The surface covered by this antibody Fv is a mostly helical face of a DUF2508 domain-containing protein from Bacillota. Hydrophobic side chains lie among charged ones, many of them acidic, and a few loop residues complete the site.

Target: MNKRKQNKYSMLTEGEKLLLAIQEIQTRLICARQGFEAATDEALVDSYIFEITALQKKYDFFLKTAKEMGLTMPFRKIG

Starting Fv: VH: QVQLQESGPGLVKPSETLSLTCTVSGFSVTSYNLHWVRQAPGKGLEWLGVIFLRGRTIYNTPFTSRLTISVDTSKNQFSLKLSSVTAADTAVYYCARGSGNILYHWGQGTLVTVSS VL: EIVLTQSPDFQSVTPKEKVTITCRASQSVMNFLHWYQQKPDQSPKLLIKHVSQLLSGIPSRFSGSGSGTDFTLTINSLEAEDAATYYCQQTWTLLTTFGQGTKLEIK

A model of the two together, with the target as the first chain:
């Protein structure tokens, strides 16, 4: 993180930092899922399975944490 | 042409093990993710699990203690074993080939009835 | 675990009419939502992947839309051979799940 981005990040609330982290995990999950769908090499498939598993666990934890803090999640608006 | 075909006993007694084999052609069982899905009569699709290229398995939560999915590379087959069956396990069982977990090719399905 | 709830459970439809089937996820699945068709006494068949991408050989009267938690399958001019049960599937999690199904019958 460069100094300009670091300064903006330090001004965010803890809730805002958590929502940004959730967005980052979503992006990484999308990429990992797309890679998993396309992979034909055995080692690469295993790598994606491990990556997806780890990201999903972190995602679930951060979603639970955000819910406990009463934050508005991106997907609550749908219902 | 890609084909999958389920085979095994159509009748299994309660408390015994349901055993099915999927014979595939047009591809190698070592090259794709291989799934089992079932459908109780008049009900929806229920995903059971998958075996990945290196033999790692992921099973749906209700089946983790009873389900085994395995591959026989010499016969180009993969199989399902479901232990301690009850009448609730009566269903049509499908094998399927996945790309990731998207199921592009399905077998014809085979009905297994669990009854005394 | 992600629950997919389809609506309606059952619909009787006149040929050439537009049909809409919905799938709602208990949490966001992004665009990792797919549709299958199962005709009577047949295996399921993949129709649409990733919300809106039709598989090769699928008639253009089928279309899909939505994102996140709310998804729609549309048949723009129903044909007799479209009488079937339709399932949505999410692949956002490694424990993939299916909706309960929507059965279409022809009037």
């Amino acid at each position: 993180m460069n100094k300009r981005k670091q300064n903006k990040y330090s001004m965010l609330t803890e809730g805002e930092k958590l929502l940004l982290a959730i967005q980052e995990i979503q992006t990484r999950l999308i990429c990992a899922r797309q890679g998993f769908e396309a992979a034909t090499d055995e080692a690469l498939v295993d790598s994606y399975i491990f990556e997806i598993t780890a990201l999903q666990k972190k995602y679930d934890f951060f979603l639970k944490t955000a819910k406990e803090m009463g934050l508005t999640m991106p997907f609550r608006k749908i219902g | 042409q890609v084909q999958l075909q389920e085979s095994g006993p159509g009748l299994v007694k309660p408390s015994e093990t349901l055993s099915l084999t999927c014979t595939v052609s047009g591809f190698s069982v070592t090259s794709y993710n291989l799934h089992w899905v079932r459908q109780a009569p008049g009900k929806g699709l229920e995903w059971l699990g998958v075996i990945f290229l290196r033999g790692r398995t992921i099973y749906n939560t209700p089946f983790t203690s009873r389900l085994t999915i395995s591959v026989d590379t010499s016969k180009n087959q993969f199989s399902l074993k479901l232990s301690s069956v009850t009448a609730a396990d009566t269903a049509v069982y499908y094998c399927a080939r996945g790309s990731g977990n998207i199921l592009y090719h399905w077998g014809q399905g085979t009905l297994v009835t669990v009854s005394s | 675990e992600i629950v997919l709830t389809q609506s309606p459970d059952f619909q009787s439809v006149t040929p050439k009419e537009k049909v809409t089937i919905t799938c709602r996820a208990s949490q966001s699945v992004m665009n990792f939502l797919h549709w299958y068709q199962q005709k009577p006494d047949q295996s399921p068949k993949l129709l649409i992947k990733h919300v809106s991408q039709l598989l090769s050989g699928i008639p253009s009267r089928f279309s899909g839309s939505g994102s996140g938690t709310d998804f729609t399958l549309t048949i723009n001019s129903l044909e007799a051979e479209d009488a079937a049960t339709y399932y949505c599937q999410q692949t956002w999690t490694l424990l993939t799940t299916f909706g309960q199904g929507t059965k279409l019958e022809i009037k």

Numbering is sequential along each chain, with no antibody scheme applied. Every structure here is computed, and every gain, loss or tie is a calculated estimate, not a measurement. Each step compares one replacement with the reference, the best design so far.

## Step 1: light-chain W92M

In CDR-L3, light-chain W92 rests against target L29, I30 and Y59, and its backbone hydrogen-bonds to target R33. Methionine here is predicted to diminish binding. The variant has no reliable pose, but a flexible chain may be a poor substitute for the broad indole ring.

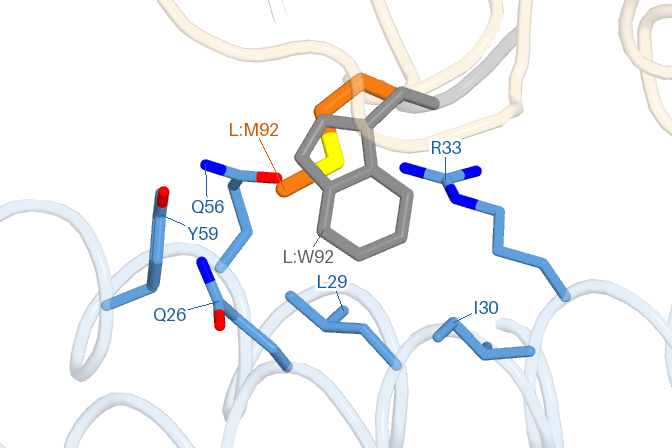
Light-chain W92M, with the old side chain in gray, the new in orange and target residues, including L29, I30 and Y59, in blue. Throughout, dashed lines are the polar contacts of just the one model drawn; some don't hold up in repeat predictions, and the text doesn't count them.

## Step 2: light-chain W92F

Phenylalanine offers a smaller aromatic ring where tryptophan meets target L29, I30 and Y59. The predicted effect is negative. The pose is again uncertain, though the result suggests that aromatic character alone is insufficient.

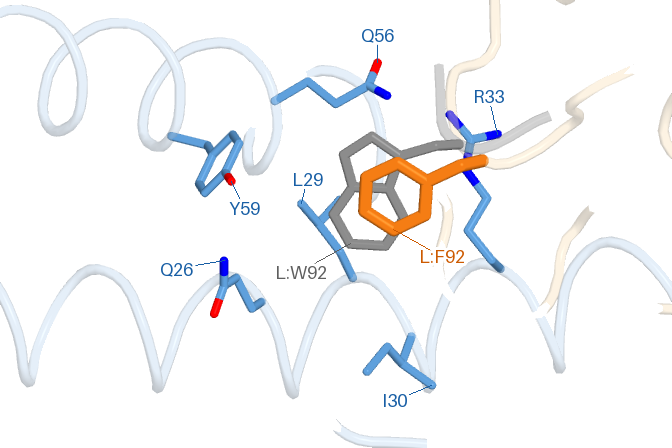
Light-chain W92F beside target L29, I30 and Y59.

## Step 3: light-chain W92Y

Tyrosine brings a ring and a hydroxyl to the same hydrophobic patch. The calculation disfavors it. No dependable pose emerges, and a polar group apparently cannot make up for the lost indole.

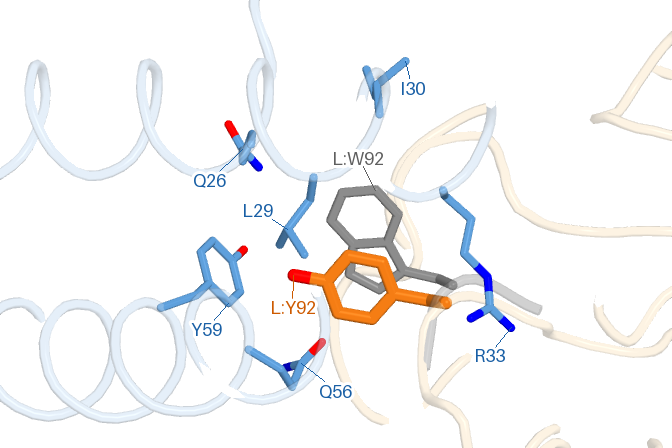
Light-chain W92Y with target I30, R33 and Y59.

## Step 4: light-chain W92V

Short, branched valine replaces the ring that covers target L29, I30 and Y59. The predicted effect is strongly negative. Its contacts cannot be assigned with confidence, but the smallest of these four residues fares worst, consistent with a need for broad coverage. Tryptophan stays.

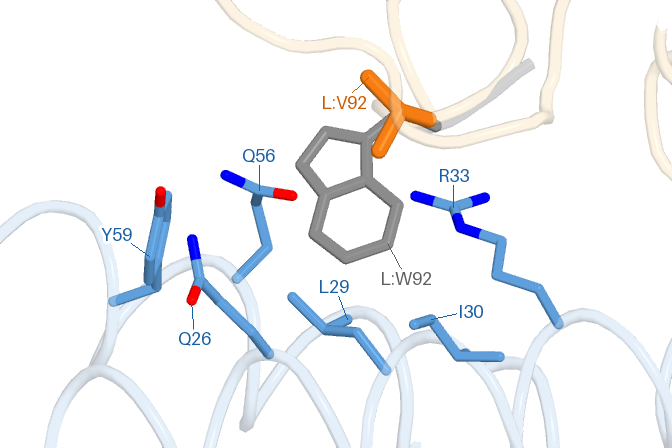
Light-chain W92V near target L29, I30 and Y59.

## Step 5: light-chain S28L

Light-chain S28, in CDR-L1, lies against the target loop residue F75. Leucine is predicted to boost binding and enters the reference. It only grazes target Q26 and Y59, so added hydrophobic surface may help, although such faint contacts explain little.

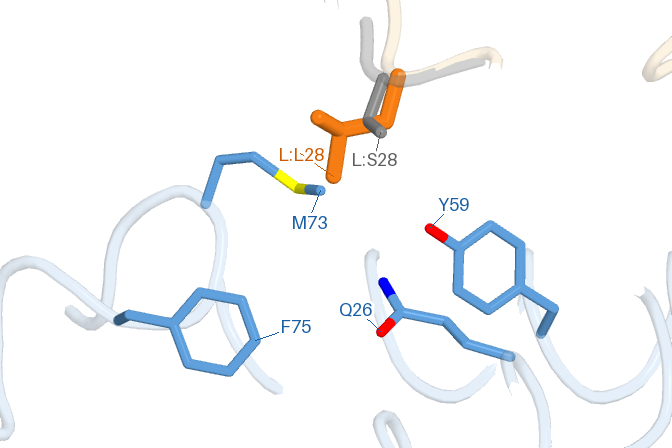
Light-chain S28L among target Q26, Y59, M73 and F75.

## Step 6: heavy-chain R54N

In CDR-H2, heavy-chain R54 brushes target E42 and D46. Asparagine leaves predicted binding about the same, so the reference stands.

The new side chain meets target E42, V45 and D46, hydrogen-bonding to D46, while heavy-chain L53 gains contact with target T40. Heavy-chain S99, however, loses its hydrogen bond to the backbone of target E37. These changes may cancel.

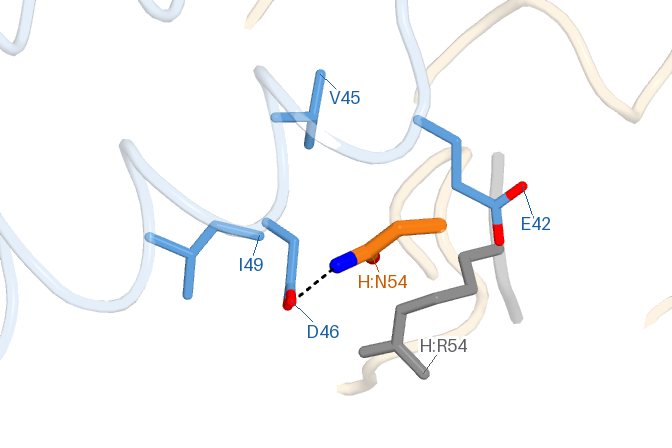
Heavy-chain R54N with target E42, V45 and D46.

## Step 7: heavy-chain F52M

Heavy-chain F52, also in CDR-H2, presses against target F36 and I49. Methionine is disfavored by the calculation. It keeps both partners, and heavy-chain L53 gains target T40, so the contacts do not explain the loss.

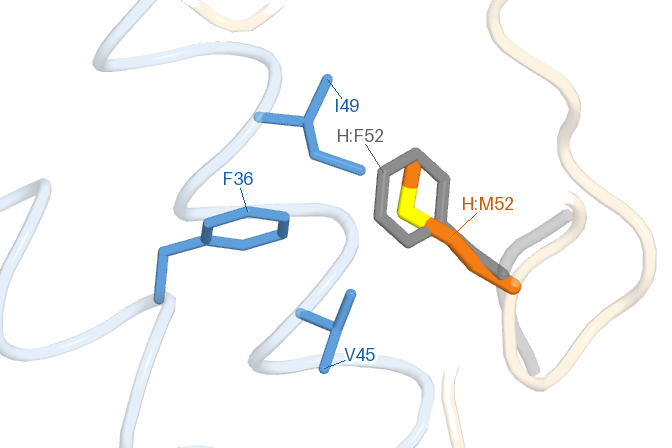
Heavy-chain F52M beside target F36, V45 and I49.

## Step 8: light-chain F32D

The ring of light-chain F32, in CDR-L1, lies across target I30, R33 and E37. Aspartate is predicted to diminish binding.

Its carboxylate sits close to that of target E37. Repulsion and lost ring packing probably outweigh the gains elsewhere: a hydrogen bond from light-chain N31 to the backbone of target I78, and contact between light-chain S67 and target K77.

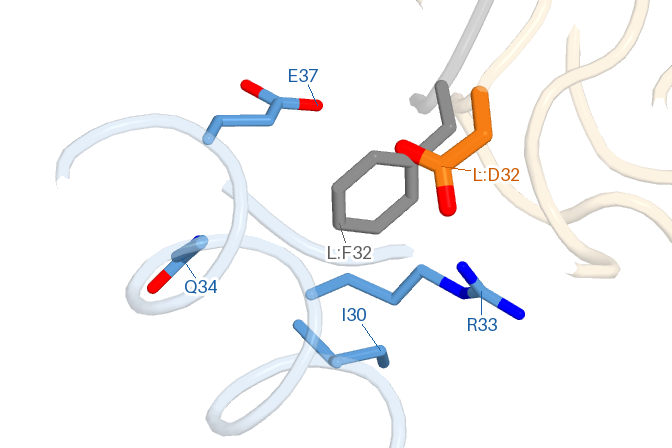
Light-chain F32D with target I30, R33, Q34 and E37.

## Step 9: heavy-chain F52A

Alanine removes the ring that touches target F36 and I49. The predicted effect is positive, and the replacement is carried forward.

Alanine only just reaches target V45 and I49, and heavy-chain S99 loses its bond to the target E37 backbone. However, heavy-chain I58 now settles against target I49. A small residue may give its neighbors room that neither phenylalanine nor methionine allows.

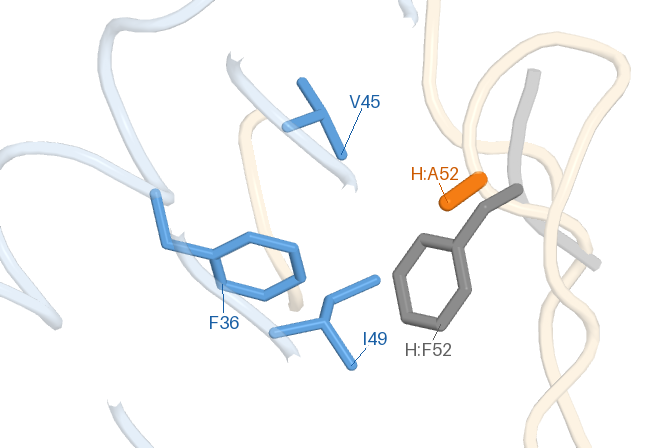
Heavy-chain F52A near target F36, V45 and I49.

## Step 10: heavy-chain R54H

In the updated reference, heavy-chain R54 forms a salt bridge with target E42. Histidine is roughly neutral in the calculation and is not kept. It leans on target E42, perhaps compensating for the salt bridge, while light-chain W92 loses packing against target R33.

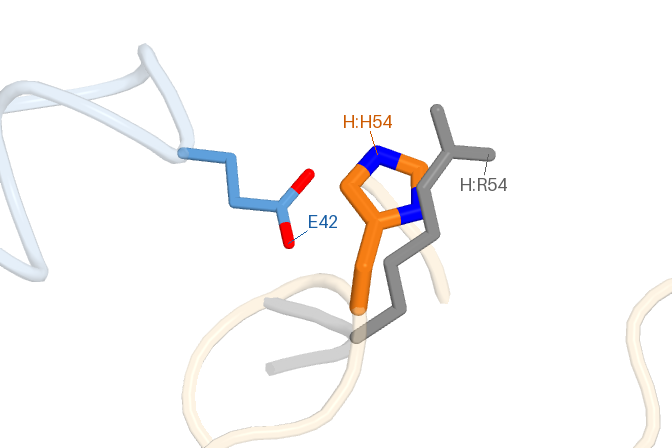
Heavy-chain R54H beside target E42.

## Step 11: heavy-chain R54S

Serine puts a short polar side chain in place of the arginine paired with target E42. The calculation favors it, and it joins the reference. Serine keeps contact with target E42 and hydrogen-bonds to target D46. A compact hydroxyl may fit between these carboxylates better than the larger groups tried here.

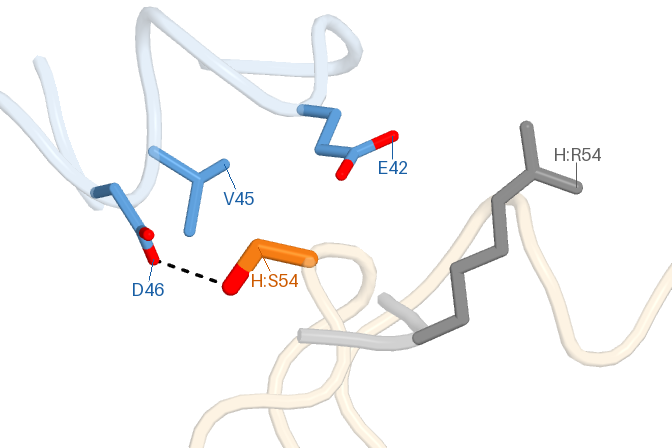
Heavy-chain R54S among target E42, V45 and D46.

## Step 12: heavy-chain R56E

Heavy-chain R56, in CDR-H2, lies along target D46, I49 and F50 and forms a salt bridge with D46. Reversing its charge with glutamate has a negative predicted effect. Contact with target I49 and F50 survives, but an acid now faces target D46, so repulsion in place of attraction is the likely cause.

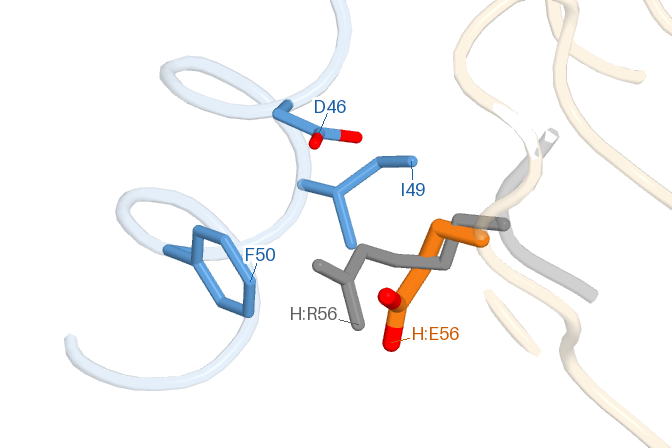
Heavy-chain R56E with target D46, I49 and F50.

## Step 13: light-chain N31G

Light-chain N31, in CDR-L1, touches target I78. Predicted binding hardly changes with glycine, and asparagine is retained. Glycine makes no consistent target contact, which suggests that this peripheral interaction contributes little.

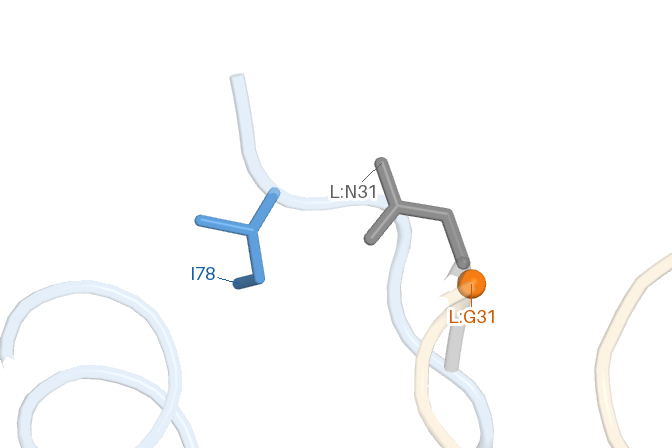
Light-chain N31G near target I78.

## Step 14: heavy-chain G100P

Within CDR-H3, heavy-chain G100 makes glancing contact with target F36 and E37. Proline is predicted to diminish binding sharply.

It packs more fully against both, but other contacts disappear: heavy-chain I58 with target I49, heavy-chain I102 with target E37, and light-chain F32 with target Q34. Proline restricts the backbone and may distort the loop enough to unsettle both chains' fit.

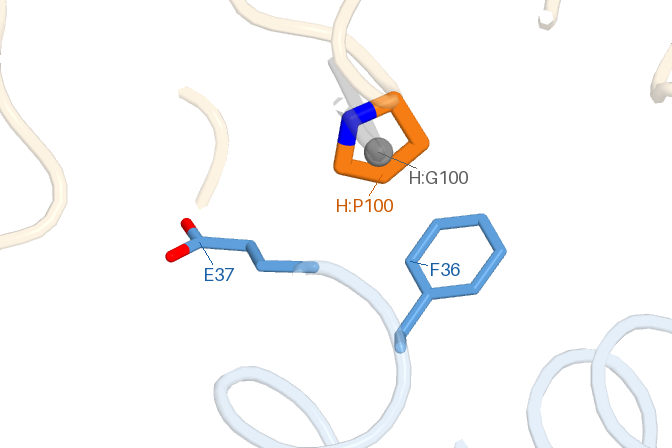
Heavy-chain G100P beside target F36 and E37.

## Step 15: heavy-chain S54N

Heavy-chain S54 touches target E42 and hydrogen-bonds to target D46. Asparagine is strongly disfavored by the calculation.

It preserves both interactions and adds packing against target D46, yet heavy-chain I58 loses target I49. The larger amide may displace the loop, though the contacts hardly explain so large a drop. Asparagine tied in step 6, but that comparison was with arginine and preceded heavy-chain F52A.

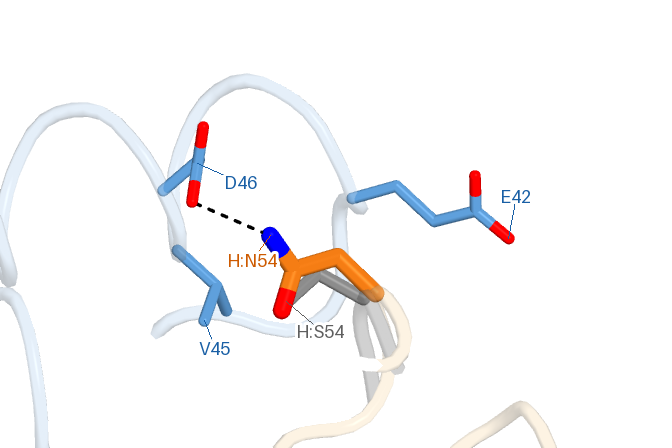
Heavy-chain S54N with target E42, V45 and D46.

## Step 16: heavy-chain N101Q

Heavy-chain N101, in CDR-H3, skims target F36. Glutamine is predicted to boost binding and is kept. It lies against target F36 and hydrogen-bonds to target R33, although light-chain L94 loses contact with F36. The extra methylene probably supplies the reach to engage both residues.

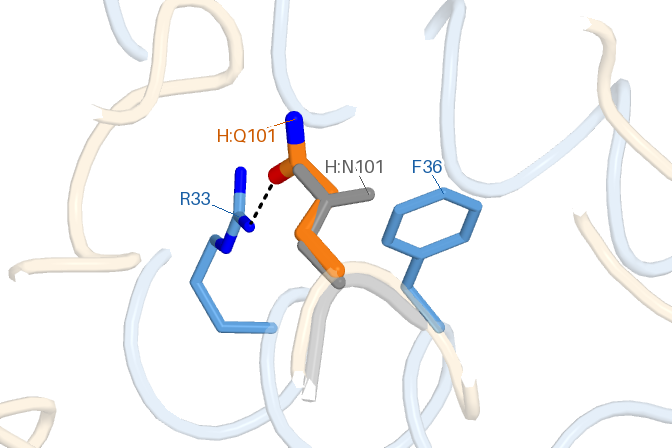
Heavy-chain N101Q beside target R33 and F36.

## What this target wants

The best design combines light-chain S28L with heavy-chain F52A, R54S and N101Q. It ranks far above the start in predicted binding, and its interface is modelled with confidence.

Best Fv: VH: QVQLQESGPGLVKPSETLSLTCTVSGFSVTSYNLHWVRQAPGKGLEWLGVIALSGRTIYNTPFTSRLTISVDTSKNQFSLKLSSVTAADTAVYYCARGSGQILYHWGQGTLVTVSS VL: EIVLTQSPDFQSVTPKEKVTITCRASQLVMNFLHWYQQKPDQSPKLLIKHVSQLLSGIPSRFSGSGSGTDFTLTINSLEAEDAATYYCQQTWTLLTTFGQGTKLEIK

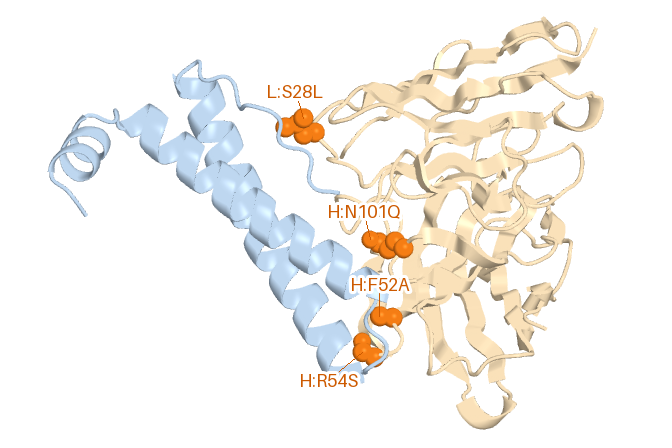
The whole complex, with the target pale blue, the binder pale orange and side chains that differ from the start as orange spheres.

On the light chain, the predictions favor broad hydrophobic side chains: light-chain W92 over target L29, I30, R33 and Y59, light-chain F32 against target I30, R33 and Q34, and light-chain L28 by target F75. Hydrogen bonds accompany this packing, from light-chain H50 to target E37 and between the light-chain T91 backbone and target R33, though neither binder position was varied.

On the heavy chain, they favor a compact CDR-H2, with alanine at heavy-chain 52 and heavy-chain I58 against target I49. Target D46 is best met by the small hydroxyl of heavy-chain S54 and the positive charge of heavy-chain R56. At heavy-chain 101, the preference is for an amide long enough to reach target R33 and F36.

The predictions argue against shrinking light-chain W92, placing acids beside target E37 or D46, enlarging heavy-chain S54, or putting proline at heavy-chain 100. More contact at one position is no assurance of a predicted gain, so each replacement is best judged across the whole interface.